Refining a nanobody against a Streptomyces HAD family hydrolase

The starting design is a 121-residue nanobody that rests all three of its binding loops, CDR1 to CDR3, against a HAD family hydrolase from Streptomyces. All structures and binding outcomes here are computed predictions, not measurements.

Target sequence: MDQQPSGTPSTVTPAAVPGPAEPPPPPVVAVAAAAERAAPAGDTWDGAHIVWDWNGTLLHDIDVVLEATNASFHEIGMPPITLEHYRELYCVPIPRFYQRLLGRVPSAAEWEVMDGAFHRHYFARCERAELAADCADLLAGWTAGGGTQSVCSLAPHDRLLPWVARLGIERHFVRIDGDLGTGTREGKAAAMARHVTELPGVSAERTVVIGDAADDARAARHAGAKAVLYSGGSHSRASLEKVGVPVVDTLTEAVAVARTLVV

Starting binder sequence: QVQLVESGGGLVQAGGSLRLSCAASGYLSVNAAIGWFRQAPGKEREGVAAMSWETGITLYADSVKGRFTISRDKGKNTVYLQMDSLKPEDTATYYCAARVLFSPEYSERQWGQGTQVTVSS

A model of the two together, with the target as the first chain:
Amino acid sequence: MDQQPSGTPSTVTPAAVPGPAEPPPPPVVAVAAAAERAAPAGDTWDGAHIVWDWNGTLLHDIDVVLEATNASFHEIGMPPITLEHYRELYCVPIPRFYQRLLGRVPSAAEWEVMDGAFHRHYFARCERAELAADCADLLAGWTAGGGTQSVCSLAPHDRLLPWVARLGIERHFVRIDGDLGTGTREGKAAAMARHVTELPGVSAERTVVIGDAADDARAARHAGAKAVLYSGGSHSRASLEKVGVPVVDTLTEAVAVARTLVV
Amino acid sequence: QVQLVESGGGLVQAGGSLRLSCAASGYLSVNAAIGWFRQAPGKEREGVAAMSWETGITLYADSVKGRFTISRDKGKNTVYLQMDSLKPEDTATYYCAARVLFSPEYSERQWGQGTQVTVSS
């Protein structure tokens, strides 16, 4: 089920060095001793893991999604809609969402023209999308507190990996998984379970999936992980609140809640 | 990406019937449309029939309405095209295709390799 663009997957080996018993520290003894004595109080989540969704979560692409939706409407002579109206009516499956937006069932020709326009406009413009607010600092902060993190997305891996790199955040992830297209395509839940299972040293029960759709929460449950849903994608906050996991309006809040879920 | 394998093409007399199958390897999204296109020699590829995978809503080209029926078996991850009352102008290579509708994750329609249908007079 693709309620909206889920931005998910892949692996990067842990960029964060876990707490210290295994590698010998560098030779600056006085600095190391001071750091041990001065260890930050209350801000550690060693051994915890975040799995990030891409589209609508780390990638703030909702404005491009709305533009692409309005390009579809233009092709059939319909007026543009606002993001508020979009979210008010958003539902899955997406063909039903479009029926609700139009107030009617479009013809076969209209479906083809609208879907074509959506894809052309989105993919011509998606590189304008930026990271969600504070994303780079939040990724760095999670690592600084001893956590690891990864991306799990249904987007094609060949598109996802260069995209993450281009936005300058690849180094934060121990793994980045997009859809590899290897034989059998998986749904989000199966992809998430495999993603989590293949992370070395990561416990599912100390893993939080952060995404923007009910499908992300279901995938987390399937993998044995926790979930937080972020309202920055296509779903209204009200619809996300029906899912039964914490719902937040910023990624800063998402990480704060994730910290509480992994204690 | 889903992989699509067509079968069931062949030579048939006008007025006859064929049933095409398209087996999908992998998960089909609730937002997927899957269906059939055809291309006759010297012509552009055209849509024949399509269906929303989850809802089962079907769409047909005017030239095949009433003669062709698209259907699915979710358990076998397979889509069928029953083609009845075939005419020589139905002669074409038939391709199965799938796309996730209105998706910022997928930009491309996925195509099968095609199966030949030849309708003799």

Numbering is sequential along each chain and follows no antibody scheme. In CDR3, binder F102 lies among target I94, Y98, W111, M114, D115 and F118, a largely hydrophobic group, while binder R99 forms a salt bridge with target D115. In CDR1, binder Y27 and N31 hydrogen-bond to the target backbone, and in CDR2, binder L59 rests on target A108 and W111. Each design below is made from the best one so far, called the parent sequence.

1. When you put R99L, E105T and Y106F into the binder, predicted affinity falls sharply. Leucine cannot keep the salt bridge to target D115, phenylalanine lacks tyrosine's hydrogen-bonding hydroxyl, and threonine shortens the side chain beside target L154 and A155. Any of these may matter, but no reliable pose emerges to distinguish them.

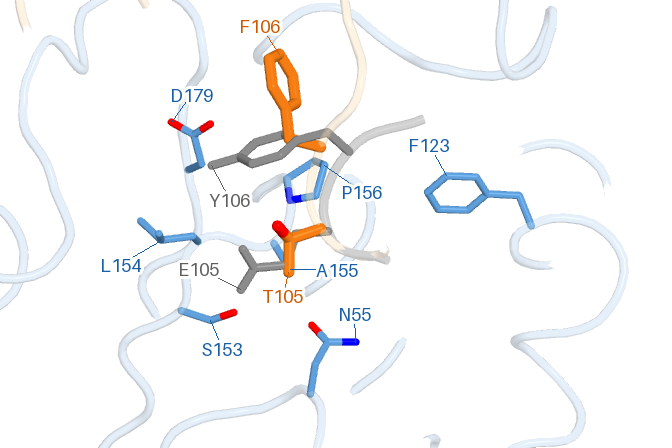
Binder E105T and Y106F near target L154, A155, P156 and D179, with old side chains gray, new ones orange and target residues blue. Dashes in these pictures mark polar contacts in a single prediction; the text counts only contacts that most of the models share.

2. N31L, E54D and R99G in the binder, compared with the parent sequence, produce much looser predicted binding. In the parent, binder N31 hydrogen-bonds to the backbone of target D2 and I94, binder E54 touches target P93, and binder R99 pairs with target D115. The variant cannot be placed with confidence, but losing the amide and the positive charge is a plausible cost.

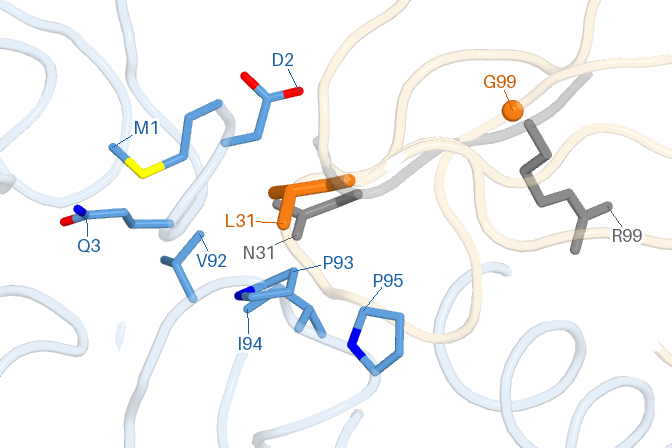
Binder N31L and R99G, laid onto the parent's pose, with target D2, P93, I94 and P95.

3. The P104T mutant is expected to bind the target more avidly than the parent sequence. Proline at this CDR3 position contacts target V65, F118 and Y122; threonine keeps the aromatic neighbors but leaves V65 as the pose shifts. These contacts do not explain the gain. P104T is carried forward.

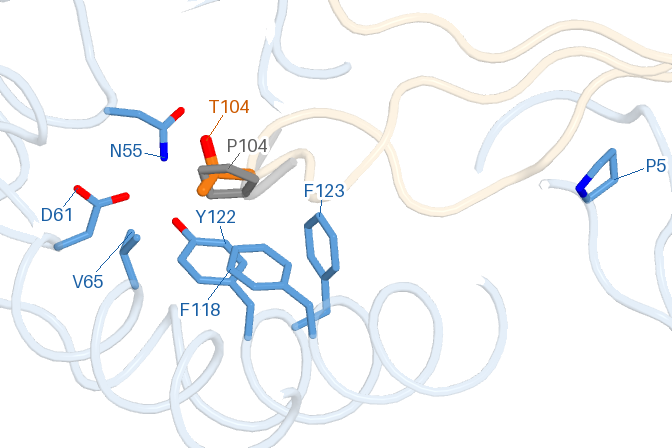
Binder P104T beside target V65, F118 and Y122.

4. When you introduce T55V, S103T and T104P, predicted affinity drops steeply. Binder V55 sits closer to target P93 and R96, position 103 keeps its backbone hydrogen bond to target H119, and the restored proline meets target F118 and Y122. The binder shifts, and its Y106 loses hydrogen bonds to target L154 and D179. No single substitution can be blamed.

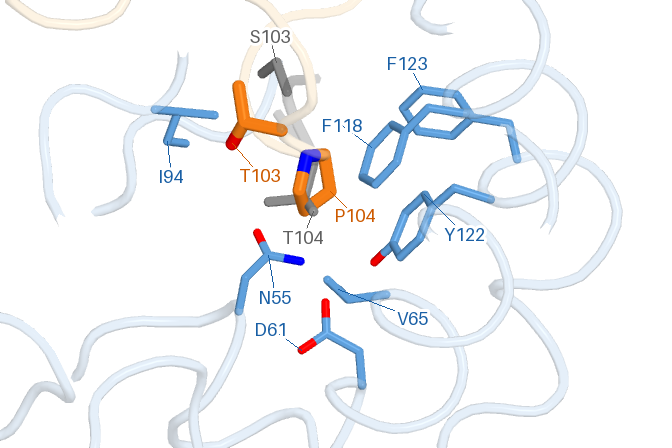
Binder T104P and S103T with target V65, I94, F118 and Y122.

5. Relative to the parent sequence, G26Y and S103L give far looser modelled binding. Binder G26 grazes target T184 and R185, whereas tyrosine finds no lasting partner. Binder L103 keeps the backbone bond to target H119 and reaches target I94, Y98 and F118 in a different pose. Those residues normally surround binder F102, so leucine may be competing for an occupied site.

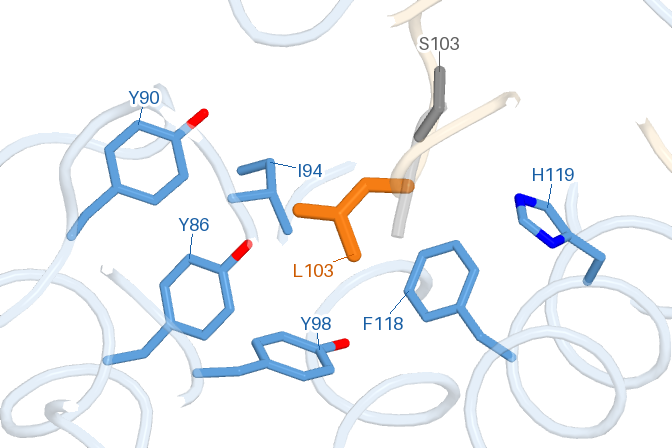
Binder S103L among target I94, Y98, F118 and H119.

6. The N31S and L101G mutant is predicted to bind much less avidly than the parent sequence, and its pose is uncertain. Serine may be too short to reproduce the bond from binder N31 to the backbone of target I94. Glycine removes the side chain that lay against target P95 and D115, and may also loosen CDR3.

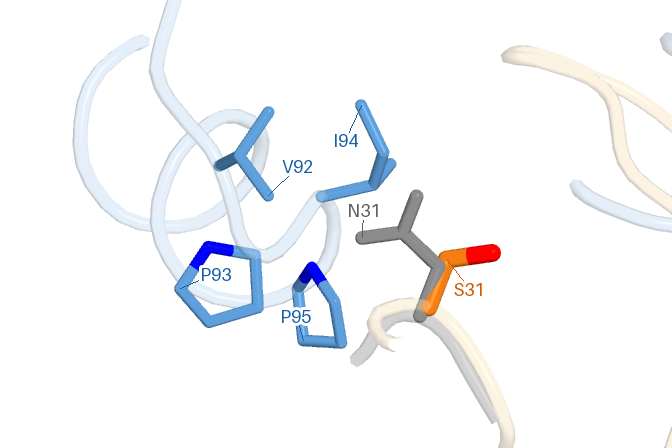
Binder N31S, laid onto the parent's pose, beside target V92, P93, I94 and P95.

7. When you put R109Q and Q110M into the binder, computed affinity falls. Neither CDR3 position holds a steady target contact in the parent or the variant. The pose shifts, bringing binder R99 into a salt bridge with target E112 and binder S107 against target H119, so the contacts leave the decline unexplained.

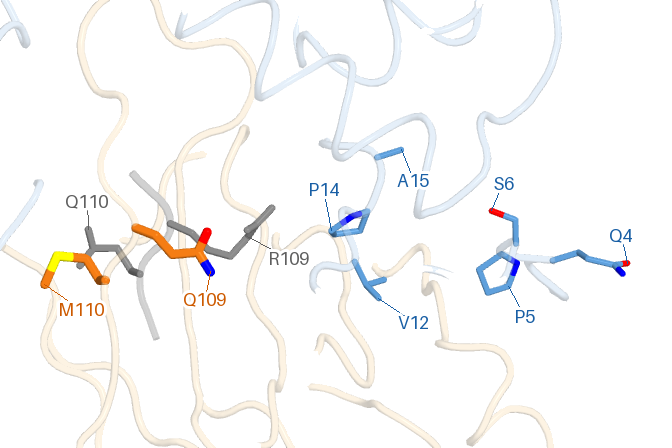
Binder R109Q and Q110M with target Q4, P5, V12 and P14.

8. T104F and R109Y, compared with the parent sequence, produce much weaker predicted binding, with no dependable pose. Binder T104 already lies against target F118 and Y122, where a phenyl ring may be hard to fit. Binder R109 has no steady partner in the parent, but its replacement could also contribute.

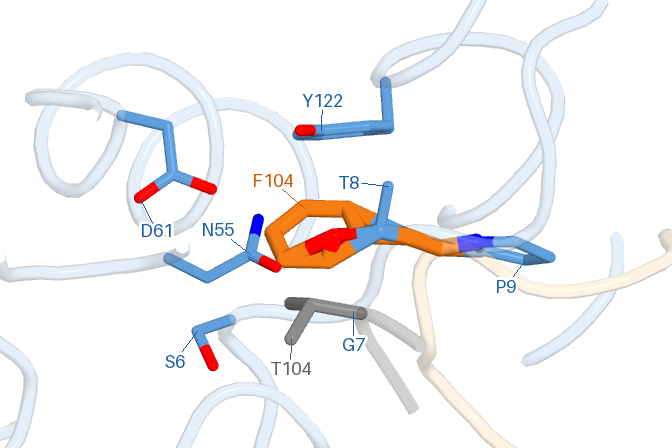
Binder T104F with target T8, P9, N55, D61 and Y122.

9. The S52L and E105R mutant is expected to bind more avidly than the parent sequence. In CDR2, binder S52 only brushes target P95, whereas leucine packs against both P95 and W111, nonpolar rings that suit it. Binder R105 keeps glutamate's contacts with target L154 and A155 despite the reversed charge and a shifted pose. The added packing is a plausible cause, though neither substitution is tested alone. Both are carried forward.

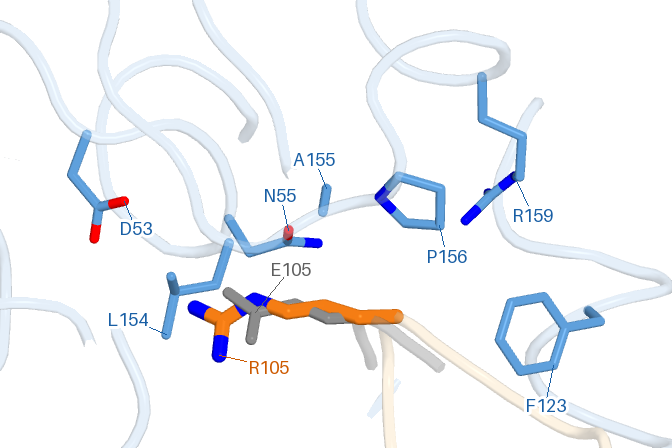
Binder E105R near target L154, A155, P156 and R159.

10. When you put Y106G into the binder, predicted affinity roughly holds. Tyrosine lies against target P156, D179 and R185 and hydrogen-bonds to D179; glycine merely skims target F123. The pose shifts, and binder S103 loses its backbone bond to target H119. Despite its contacts, the tyrosine appears dispensable in this background. With no clear gain, the parent keeps Y106.

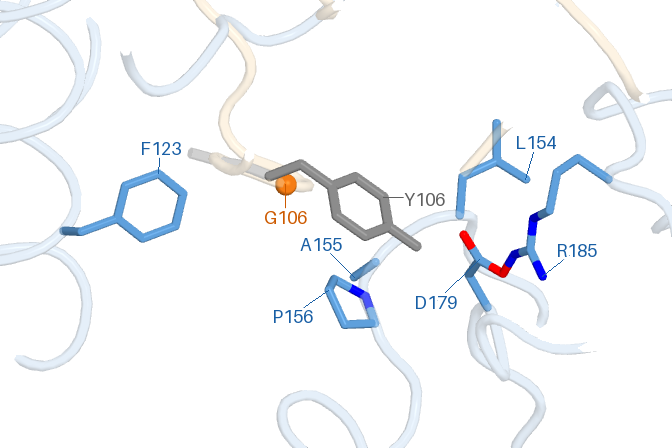
Binder Y106G with target F123, P156, D179 and R185.

11. Against the parent sequence, V30R, N31M and S103K yield far looser computed binding and no trustworthy pose. Arginine puts a charge where binder V30 meets the nonpolar target P93, and methionine cannot copy asparagine's bond to the backbone of target I94. Lysine adds length and charge where the binder backbone approaches target H119. Each could be disruptive.

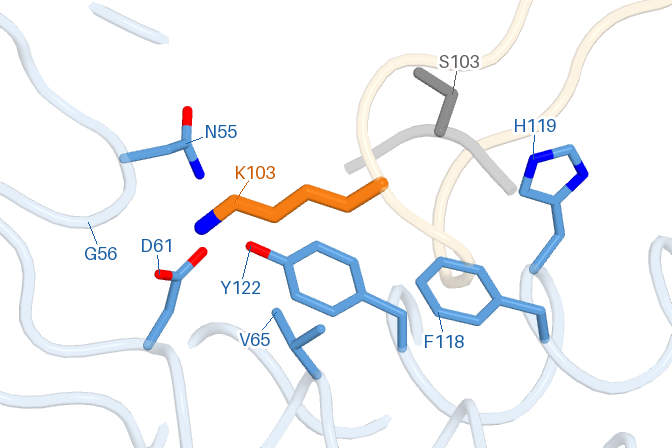
Binder S103K, laid onto the parent's pose, near target D61, F118, H119 and Y122.

12. The V30I, F102Y and T104H mutant is predicted to bind far less avidly than the parent sequence. Binder residue 102 leaves its hydrophobic site for target L154, while binder H104 moves against target I94, F97 and F118 and hydrogen-bonds to target Y86 and Y98. In CDR1, binder I30 loses target P93 and binder N31 loses target I94. The new contacts apparently cannot compensate for those displaced.

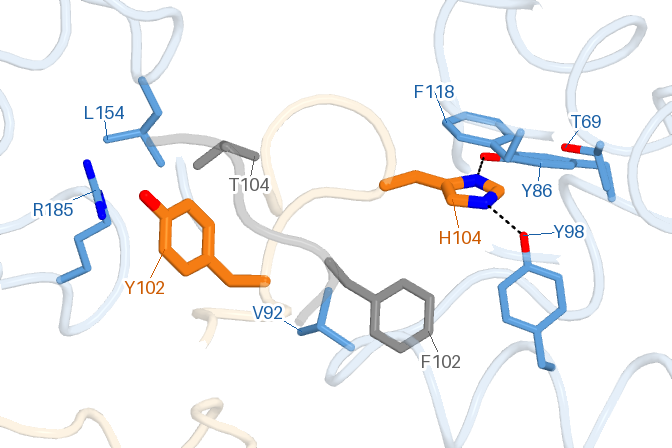
Binder T104H and F102Y, with the parent laid onto the new pose, among target Y86, Y98, F118 and L154.

13. When you introduce L101F alone, modelled affinity falls. Phenylalanine keeps leucine's contacts with target P95 and D115 and adds target W111, so no lost contact accounts for the result. The larger, stiffer ring may fit poorly beside a tryptophan that binder L52 and F102 already engage.

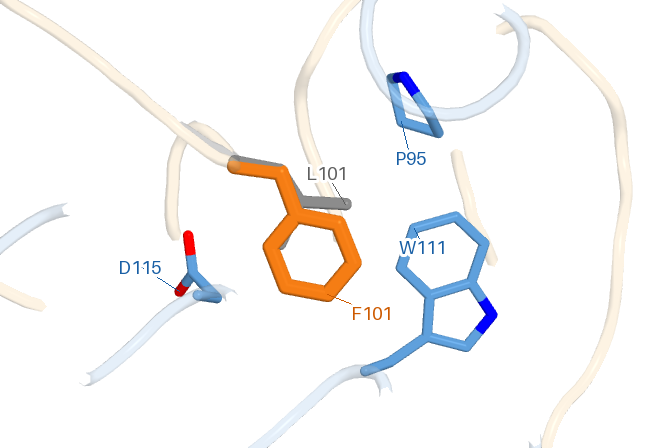
Binder L101F beside target P95, W111 and D115.

14. T55I, I57L and T58A in CDR2, compared with the parent sequence, produce tighter predicted binding. Binder I55 turns a glancing approach to target P93 and R96 into packing, and binder L57 trades a faint touch on target Q99 for contact with target V105 and W111. Binder position 58 has no steady partner either way. The added nonpolar contact may outweigh binder L101 leaving target P95 as the pose shifts. All three are carried forward.

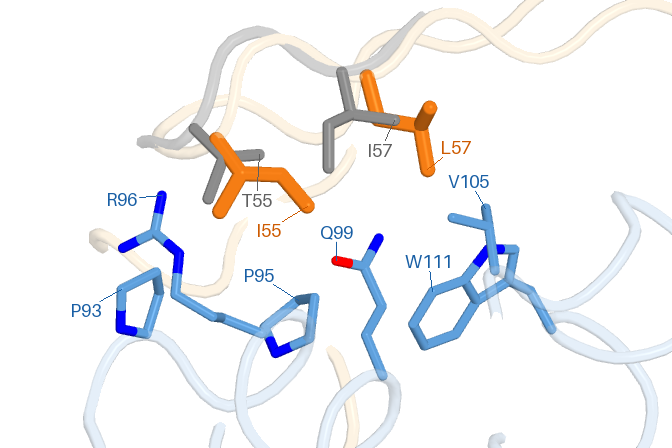
Binder T55I and I57L with target P93, R96, V105 and W111.

15. The T104P mutant is expected to bind about as well as the parent sequence. Proline keeps target Y122 but gives up threonine's contacts with target M1 and F118 and its hydrogen bond to target Q4. In the shifted pose, packing on target R185 passes from binder Y106 to binder Y27, and Y106 gains a backbone bond to target H119, perhaps in compensation. Threonine stays, although its earlier advantage seems to depend on the surrounding sequence.

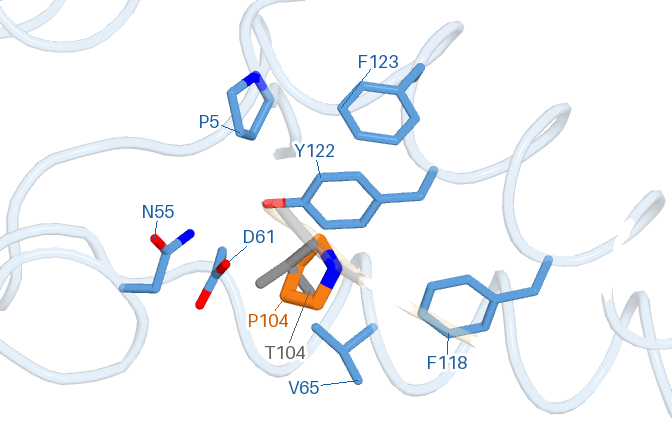
Binder T104P near target V65, F118 and Y122.

The best overall is design 14, which carries S52L, T55I, I57L, T58A, P104T and E105R. Its interface is modelled with confidence, and it is predicted to bind far more tightly than the starting design.

Final binder sequence: QVQLVESGGGLVQAGGSLRLSCAASGYLSVNAAIGWFRQAPGKEREGVAAMLWEIGLALYADSVKGRFTISRDKGKNTVYLQMDSLKPEDTATYYCAARVLFSTRYSERQWGQGTQVTVSS

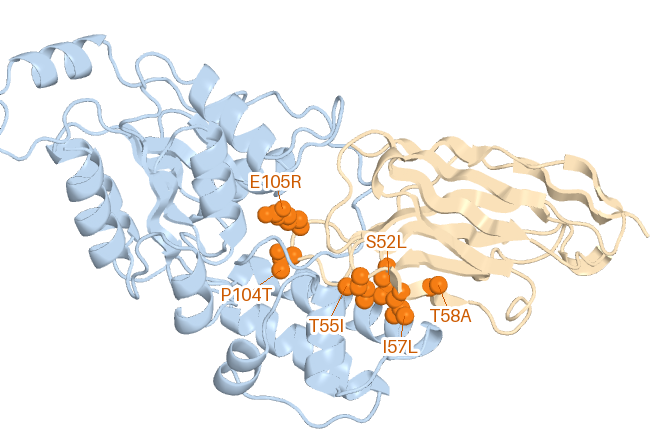
The final complex, with the target pale blue, the binder pale orange and side chains that differ from the start as orange spheres.

Against this target, the predictions favor a binder that seats F102 among target I94, Y98, W111, M114 and F118 and extends that contact with aliphatic CDR2 side chains. Binder L52, L57 and L59 gather around target W111, and binder I55 covers target P93 and R96. The favored designs also keep the amide of binder N31 at the backbone of target I94 and the positive charge of binder R99 at target D115. Support for these choices comes from contacts and grouped substitutions, so their individual worth is uncertain.

Single substitutions favor leucine over phenylalanine at binder position 101, find threonine at least as good as proline at 104, and show tolerance for glycine at 106. The predictions disfavor designs that enlarge binder S103, put an aromatic ring at binder position 104, remove the polar groups of binder N31 or R99, or displace binder F102, even when new contacts form in exchange.